The site considered here poses a mixed chemical problem. Strands of the target present aromatic and aliphatic side chains (W30, L44, F55, I79, Y84, L86) with acidic residues among and around them (E28, D76, E82, E117), while glycine-rich loops (G59, G60) offer mostly backbone. A binder must cover greasy surface and also satisfy charge and exposed polar groups. The target is the immunity protein Imm1 from Eubacteriales; immunity proteins protect bacteria from toxins. The binder is a nanobody, whose three CDR loops supply most of the possible contacts. Every structure and every binding effect described below is computed, not measured.

Both chains are numbered sequentially from their first residue. The target sequence is: MLVCANNGNFPANDKDELKTALNAACGEIWLGEGTDSYPCMAILCCEDGASINYFESEGGTAYVSIGDKTRHGTIDVNIDGEVYQLSRGQIVPEEKILEIAEAFMNEMKLPECVEWEKI

The starting nanobody, which serves as the first template, is: EVQLQASGGGFVQPGGSLRLSCAASGYSYNYLAIGWFRQAPGKEREFVSAIDILRRGNTYYADSVKGRFTISRDNSKNTVYLQMNSLRAEDTATYYCAPLRGNIEEWKRGDYNYWGQGTQVTVSS

Predicted complex (target, then binder):
Amino acid sequence: MLVCANNGNFPANDKDELKTALNAACGEIWLGEGTDSYPCMAILCCEDGASINYFESEGGTAYVSIGDKTRHGTIDVNIDGEVYQLSRGQIVPEEKILEIAEAFMNEMKLPECVEWEKI
Amino acid sequence: EVQLQASGGGFVQPGGSLRLSCAASGYSYNYLAIGWFRQAPGKEREFVSAIDILRRGNTYYADSVKGRFTISRDNSKNTVYLQMNSLRAEDTATYYCAPLRGNIEEWKRGDYNYWGQGTQVTVSS
């Protein structure tokens, strides 16, 4: 597993390494077996969690996380001068991020520990 | 709902170049990509090119434009560009940009529901 971020690439082969890599990563975070591999995951962090995208293949089916469906509107995150608007209902809490990332690392498929919406 | 506005069309001679722009307003992160499509008179609308919204920036091209067209984005302006080089008469069409959901096979079939106003590109000697 490779954790790719704006500030570098961080290998992770178990849960402890994954936690360390995610804590060190800054900016737009990507998980995969390499820098251009599929399946892969994008993690866009904000103050109260993250919006997570799963990409099955190049040009293939993609999914976005479902967090608290009662939340509406958007939250802005600034990553390296670029602003991303995240839907508040797509944000999973911070403690779920490691759980989702670990499930992906272990099985290399869409994690079942969270709900997803096909995009 | 995001609205996309295509611009930059015009008249150009064969071998010439144009750059199309697709500007977003009311941006929402419910889309994977922004893509370009075109429709010539009497023909079905066809996929031209697409670019992922996220930083990996994967690009996709129809075979007919590969090597001649380049899609890019400027995130500071929320704008996607299509640089069209080595233009040919068969590139004459109305060009549309659209926010994309689903997979690339769905994009190529033209199964997308939203089509804004297009910009005319005419390649003629």

The first mutation is R56Y, in CDR2 of the binder, replacing a long cationic side chain with an aromatic one. The variant ranks worse, and the template stays as it is. Neither the template nor the variant settles into a pose that the model trusts, so no contact can be credited or blamed. The swap removes a positive charge, but whether that matters cannot be read from these structures.

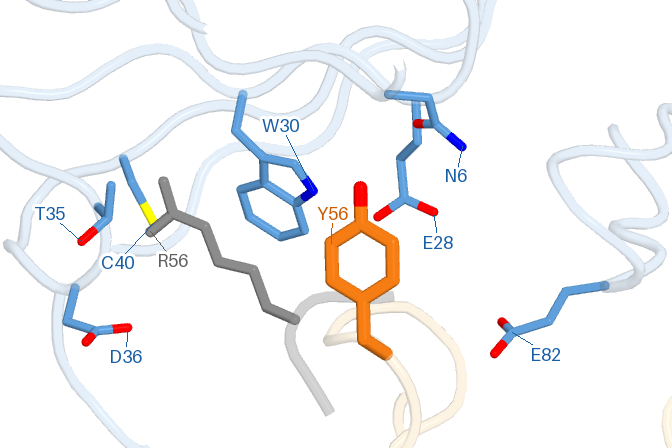
Close-up of R56Y, with the old side chain in gray, the new one in orange and target residues, including E28, W30, D36 and C40, in blue. Here and below, any dashes link polar atoms that lie close in one sampled model; a bond that most other predictions lack is treated as absent in the text.

E106D, in CDR3, keeps the negative charge and shortens the side chain by one carbon. Predicted affinity falls, and E106 is retained. The placement of the binder is again uncertain both before and after the change, so the contacts offer no explanation.

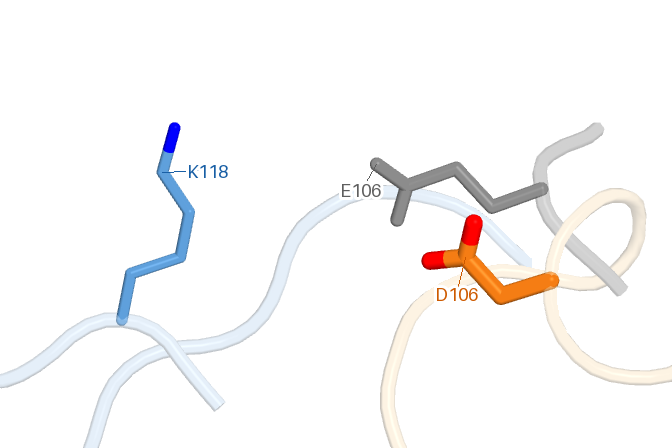
Close-up of E106D, with target residue K118 drawn.

The next variant carries G26K, at the start of CDR1, where glycine has no side chain to offer. The mutation is predicted to be helpful, and it enters the template. A trusted pose now appears, in which K26 forms a salt bridge with the target's D76. The likely reason is charge: a lysine can pair with an acid where a glycine cannot.

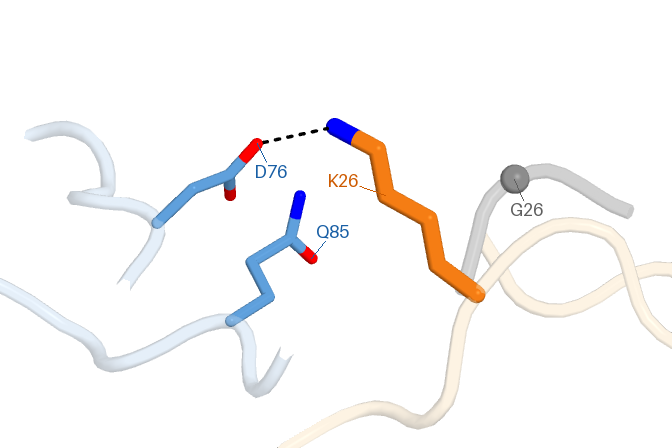
Close-up of G26K, the old binder laid onto the new pose, with target residues D76 and Q85.

Beside it in CDR1, Y27F removes a hydroxyl and leaves the ring. This variant ranks better than the template and replaces it. Y27 makes only slight contact with the target's V83, Y84 and Q85; F27 rests firmly against Y84, and its backbone hydrogen-bonds with that of Q85. Elsewhere, binder residues Y29 and I53 gain contact with I79 and Y84 respectively. A less polar ring plausibly suits the aromatic neighbor better.

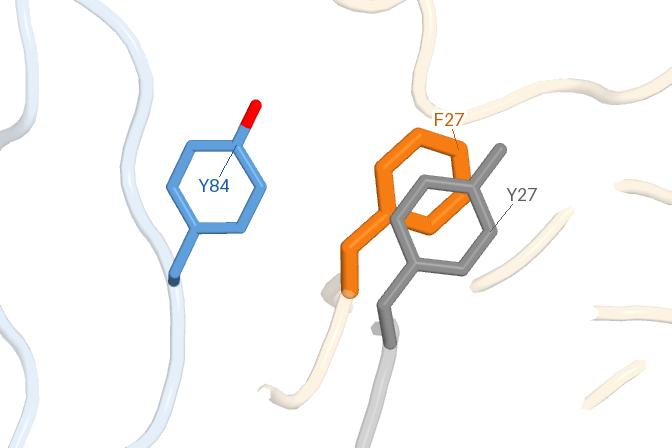
Close-up of Y27F, with target residue Y84.

R55F, in CDR2, trades a cationic side chain for an aromatic one. The calculation disfavors it, so R55 remains. In the template, R55 hydrogen-bonds to the target's N6 and lies against E28, to which its backbone also hydrogen-bonds. F55 keeps the backbone bond and touches N6, E28, I79 and D80, while the binder's N30 gains a hydrogen bond to the backbone of S87. More greasy contact does not compensate, perhaps because the positive charge beside E28 is gone.

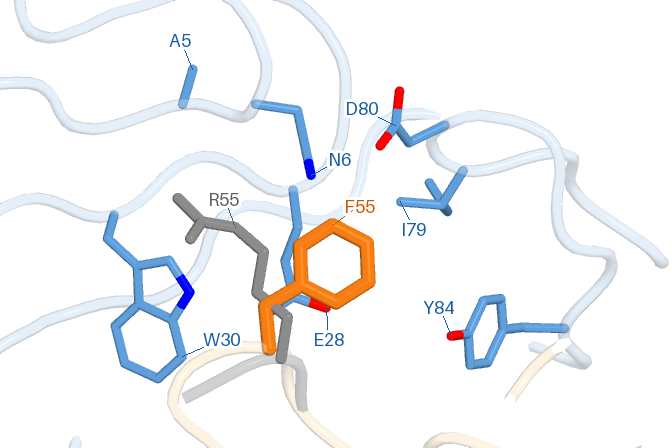
Close-up of R55F, with target residues including N6, E28, I79 and D80.

In CDR3, N103T exchanges an amide side chain for a smaller one bearing a hydroxyl and a methyl group. The variant is favored by the calculation and becomes the template. Yet the recorded contact is the same on both sides of the change: residue 103 sits against the target's G60. The contacts therefore do not account for the gain.

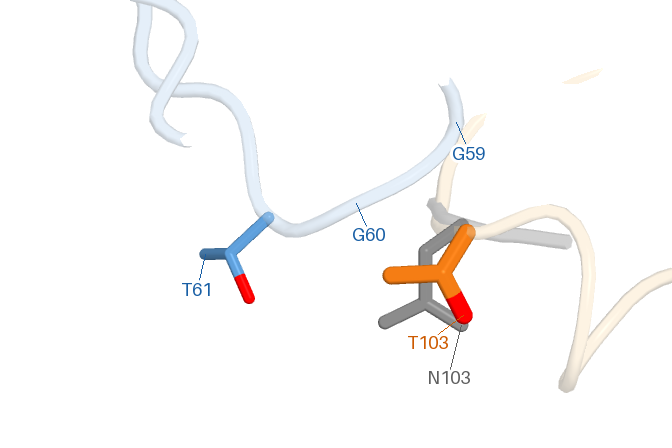
Close-up of N103T, with target residues G59, G60 and T61.

N113D, further along CDR3, adds a negative charge with little change in size. It is predicted to be harmless, ranking about level with the template, which is left unchanged. Neither N113 nor D113 holds a steady contact with the target, which fits the flat result. Small shifts occur in CDR2, where R55 loses its contacts with E28 and touches F55 instead, but they bring no clear net effect.

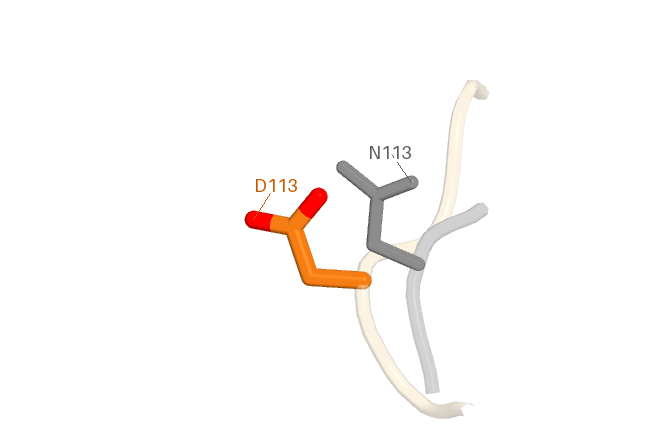
Close-up of N113D, with no target residue near enough to be drawn.

Y29S, in CDR1, replaces a large aromatic side chain with a small polar one. Predicted affinity falls steeply, and Y29 stays. The tyrosine hydrogen-bonds to the target's E28 and covers L44, I79, Y84 and L86. S29 keeps the backbone pairing with Q85 and finds hydrogen bonds to N53 and Q90, but all of that greasy contact disappears, as do the contacts of R55 with E28. The lost aromatic bulk is the probable cost.

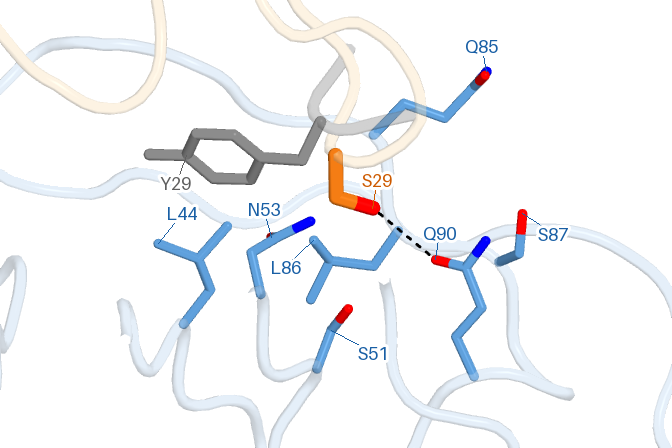
Close-up of Y29S, with target residues including L44, Q85, L86 and Q90.

G102Y places a bulky aromatic side chain in CDR3 where the template has none. The variant ranks far worse, and G102 is kept. In the template, the backbone of G102 hydrogen-bonds with that of I119, near the target's C-terminus. With Y102 the model no longer commits to any placement. A plausible reading is that this spot has little room for a side chain.

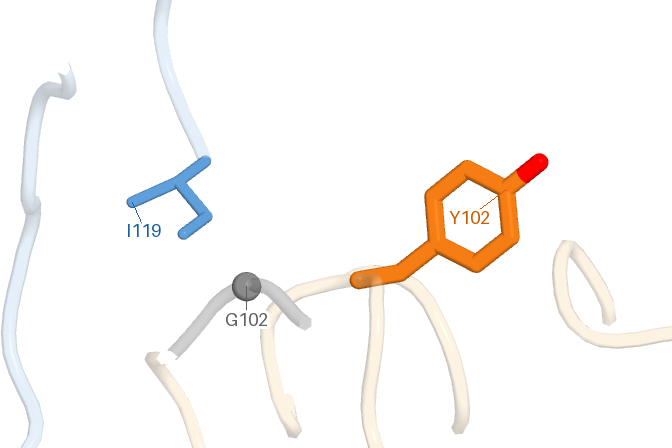
Close-up of G102Y, the variant laid onto the earlier design's pose, with target residue I119.

With I104E, also in CDR3, a greasy side chain becomes an acidic one. The mutation is predicted to be harmful, and the template keeps I104. Both residues touch the target's G59 and pair with it through the backbone, so the local contacts look alike. The differences lie elsewhere: binder residues N75 and S76 lose hydrogen bonds to Y84 and E82. Those losses may contribute, though the contacts do not show why this substitution would cause them.

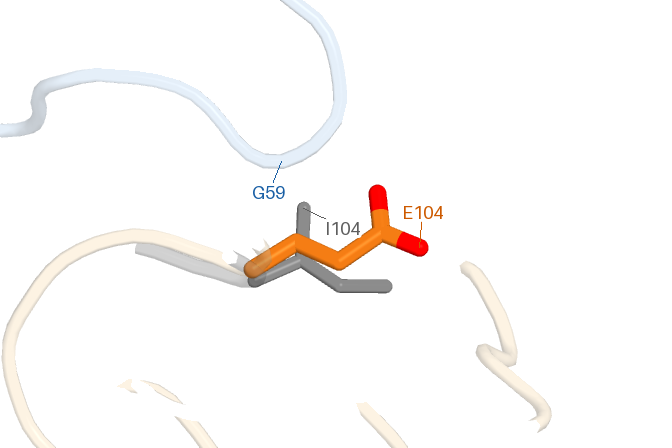
Close-up of I104E, with target residue G59.

R56V returns to CDR2, now with a trusted pose to consult. It replaces arginine with a short, uncharged, branched side chain. This variant ranks far worse, and R56 stays. The arginine lies against the target's W30 and C40, and its side chain hydrogen-bonds to the backbone of T35 and S37. With V56 the confident placement is lost altogether. Valine is too short and too nonpolar to replace those hydrogen bonds, which probably explains much of the damage.

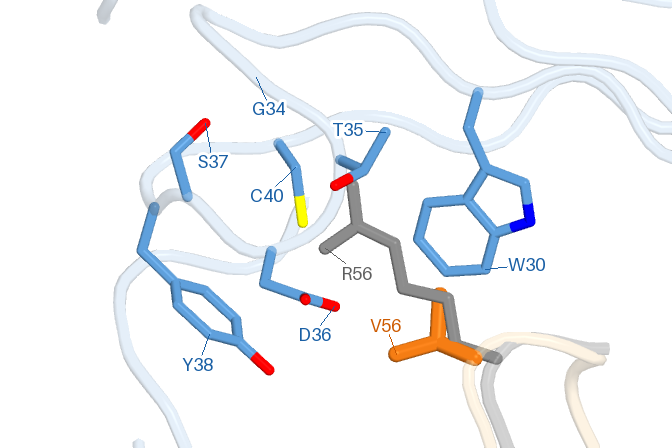
Close-up of R56V, with target residues including W30, T35, S37 and C40.

G102L tests the same CDR3 glycine with an aliphatic side chain. The calculation strongly disfavors it, and the glycine remains. The backbone pairing with the target's I119 is again lost along with the trusted pose. Since leucine is not aromatic, the trouble does not seem specific to a ring; added bulk of either kind appears to be unwelcome.

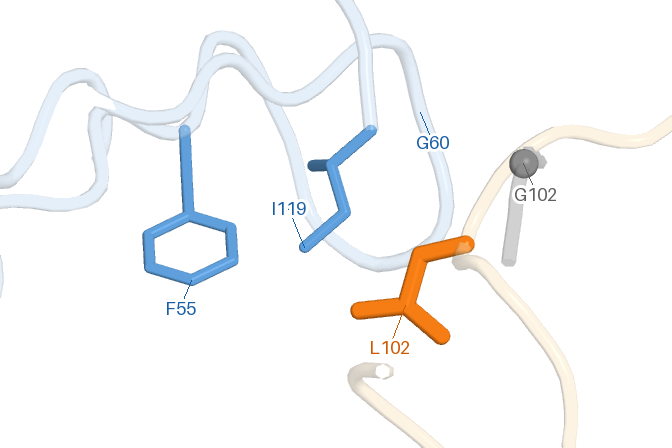
Close-up of G102L, the variant laid onto the earlier design's pose, with target residues F55, G60 and I119.

Y29E puts an acidic side chain at the central CDR1 position. It is predicted to be severely harmful, so the template does not change. E29 retains contact with the target's L86 and hydrogen-bonds to the backbone of S87, while its own backbone bonds to N53. Contact with L44, I79 and Y84 is gone, as is the hydrogen bond to E28. Nearby, I53 also loses Y84. As with serine, the missing aromatic surface is the likeliest cause.

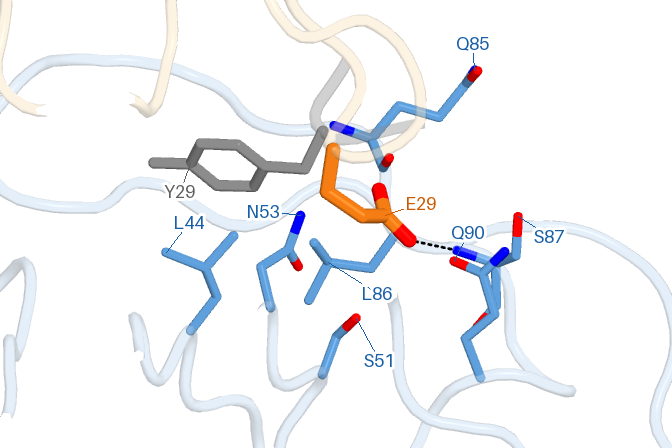
Close-up of Y29E, with target residues including L44, N53, L86 and S87.

L32F, later in CDR1, enlarges an aliphatic side chain into an aromatic one. Predicted affinity drops sharply, and L32 is retained. The leucine nestles among the target's F55, A62 and I119; with F32, no dependable pose survives. Both side chains are greasy, so polarity is an unlikely culprit, and the greater size of phenylalanine is a reasonable suspect.

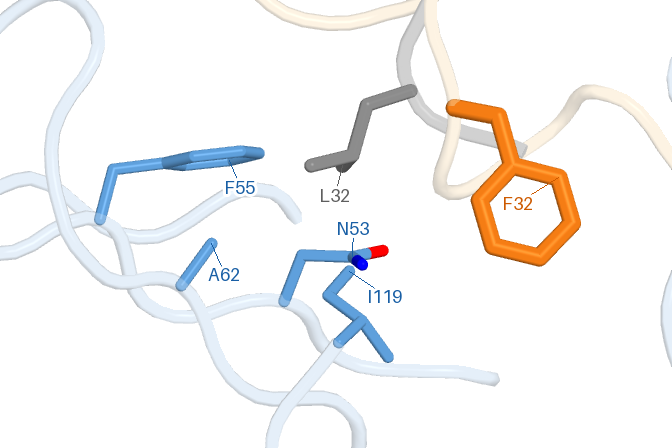
Close-up of L32F, with target residues N53, F55, A62 and I119.

Y29D offers a shorter acid at position 29. The variant ranks far worse, and the tyrosine holds its place in the template. D29 hydrogen-bonds to the target's S51, touches L86 and preserves the backbone pairing with Q85, yet contact with L44, I79 and Y84 is lost. Serine, glutamate and aspartate thus share one shortfall: each finds some polar partner, but none restores the broad contact of the aromatic ring.

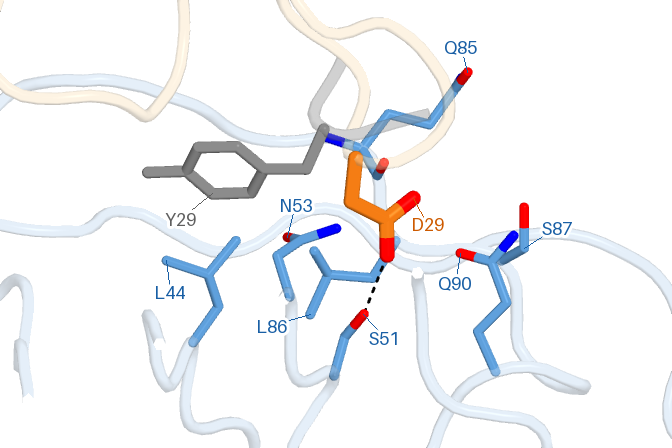
Close-up of Y29D, with target residues including L44, S51, Q85 and L86.

L54M, in CDR2, exchanges a branched greasy side chain for a longer, unbranched one. It ranks better and is carried into the template. L54 touches the target's E28, W30, L44 and F55; M54 gives up L44 but reaches A42 and N53 while holding the other three. K26 also gains contact with V83, although L32 loses A62 and S76 loses its hydrogen bond to E82. Methionine's flexibility may help it fit this varied surface.

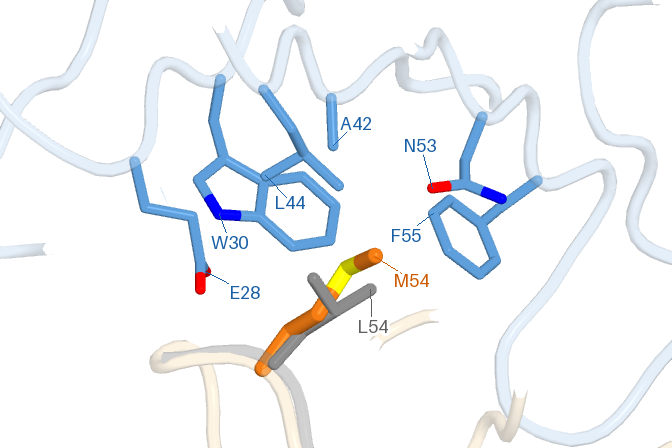
Close-up of L54M, with target residues including E28, W30, A42, L44 and F55.

R55P replaces the neighboring CDR2 arginine with a rigid, uncharged residue. The mutation is predicted to be very harmful, and the template keeps R55. That arginine hydrogen-bonds to the backbone of the target's A5 and E28 and touches both residues as well as W30; P55 retains only W30. In CDR1, Y29 loses its backbone pairing with Q85. Proline, like phenylalanine before it, lacks the positive charge and hydrogen-bonding capacity of arginine, which probably matters beside E28.

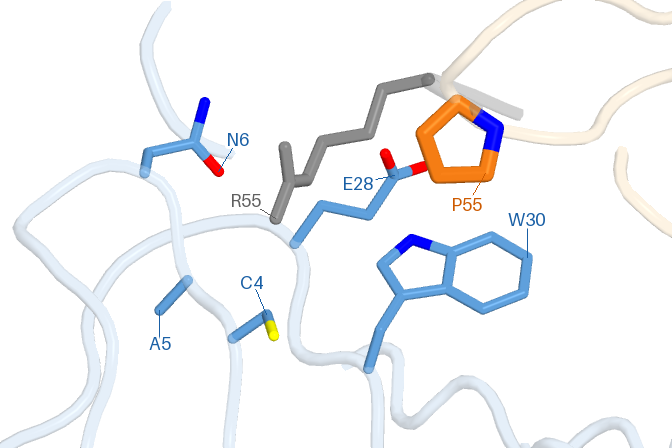
Close-up of R55P, with target residues including A5, E28 and W30.

The best design overall is therefore the template carrying G26K/Y27F/N103T/L54M, which ranks far better than the starting nanobody. Its sequence is: EVQLQASGGGFVQPGGSLRLSCAASKFSYNYLAIGWFRQAPGKEREFVSAIDIMRRGNTYYADSVKGRFTISRDNSKNTVYLQMNSLRAEDTATYYCAPLRGTIEEWKRGDYNYWGQGTQVTVSS

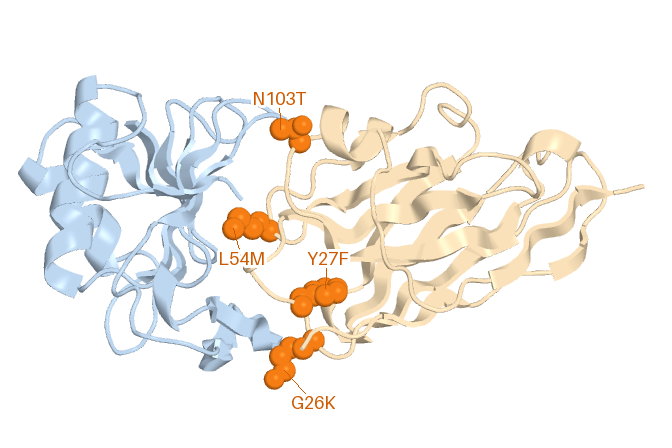
The whole final complex, target in pale blue and binder in pale orange, with the side chains that differ from the start shown as orange spheres.

What this target wants, as far as the predictions favor anything, is a binder that joins a greasy center to well-placed positive charge. In CDR1, position 29 calls for a large aromatic side chain over L44, I79, Y84 and L86; small or acidic replacements fare badly. Position 27 favors phenylalanine over tyrosine beside Y84, position 26 favors a lysine that can reach D76, and position 32 favors leucine over the larger phenylalanine. In CDR2, arginine is the best choice tried at both 55 and 56, where it serves E28 and the loop backbone around T35 and S37, and position 54 prefers a flexible greasy side chain. In CDR3, glycine at 102 should be left alone, since both larger residues tried there cost the model its pose. Isoleucine is preferred to glutamate at 104, and threonine to asparagine at 103, though the contacts explain neither preference well. Position 113 appears to be free of the interface and tolerates aspartate. The final model also shows R101 in a salt bridge with E117 and N30 hydrogen-bonded to S87 and Q90, but no variant tests them. The main things to avoid are trimming the aromatic at 29, removing the CDR2 arginines, and adding bulk at 32 or 102.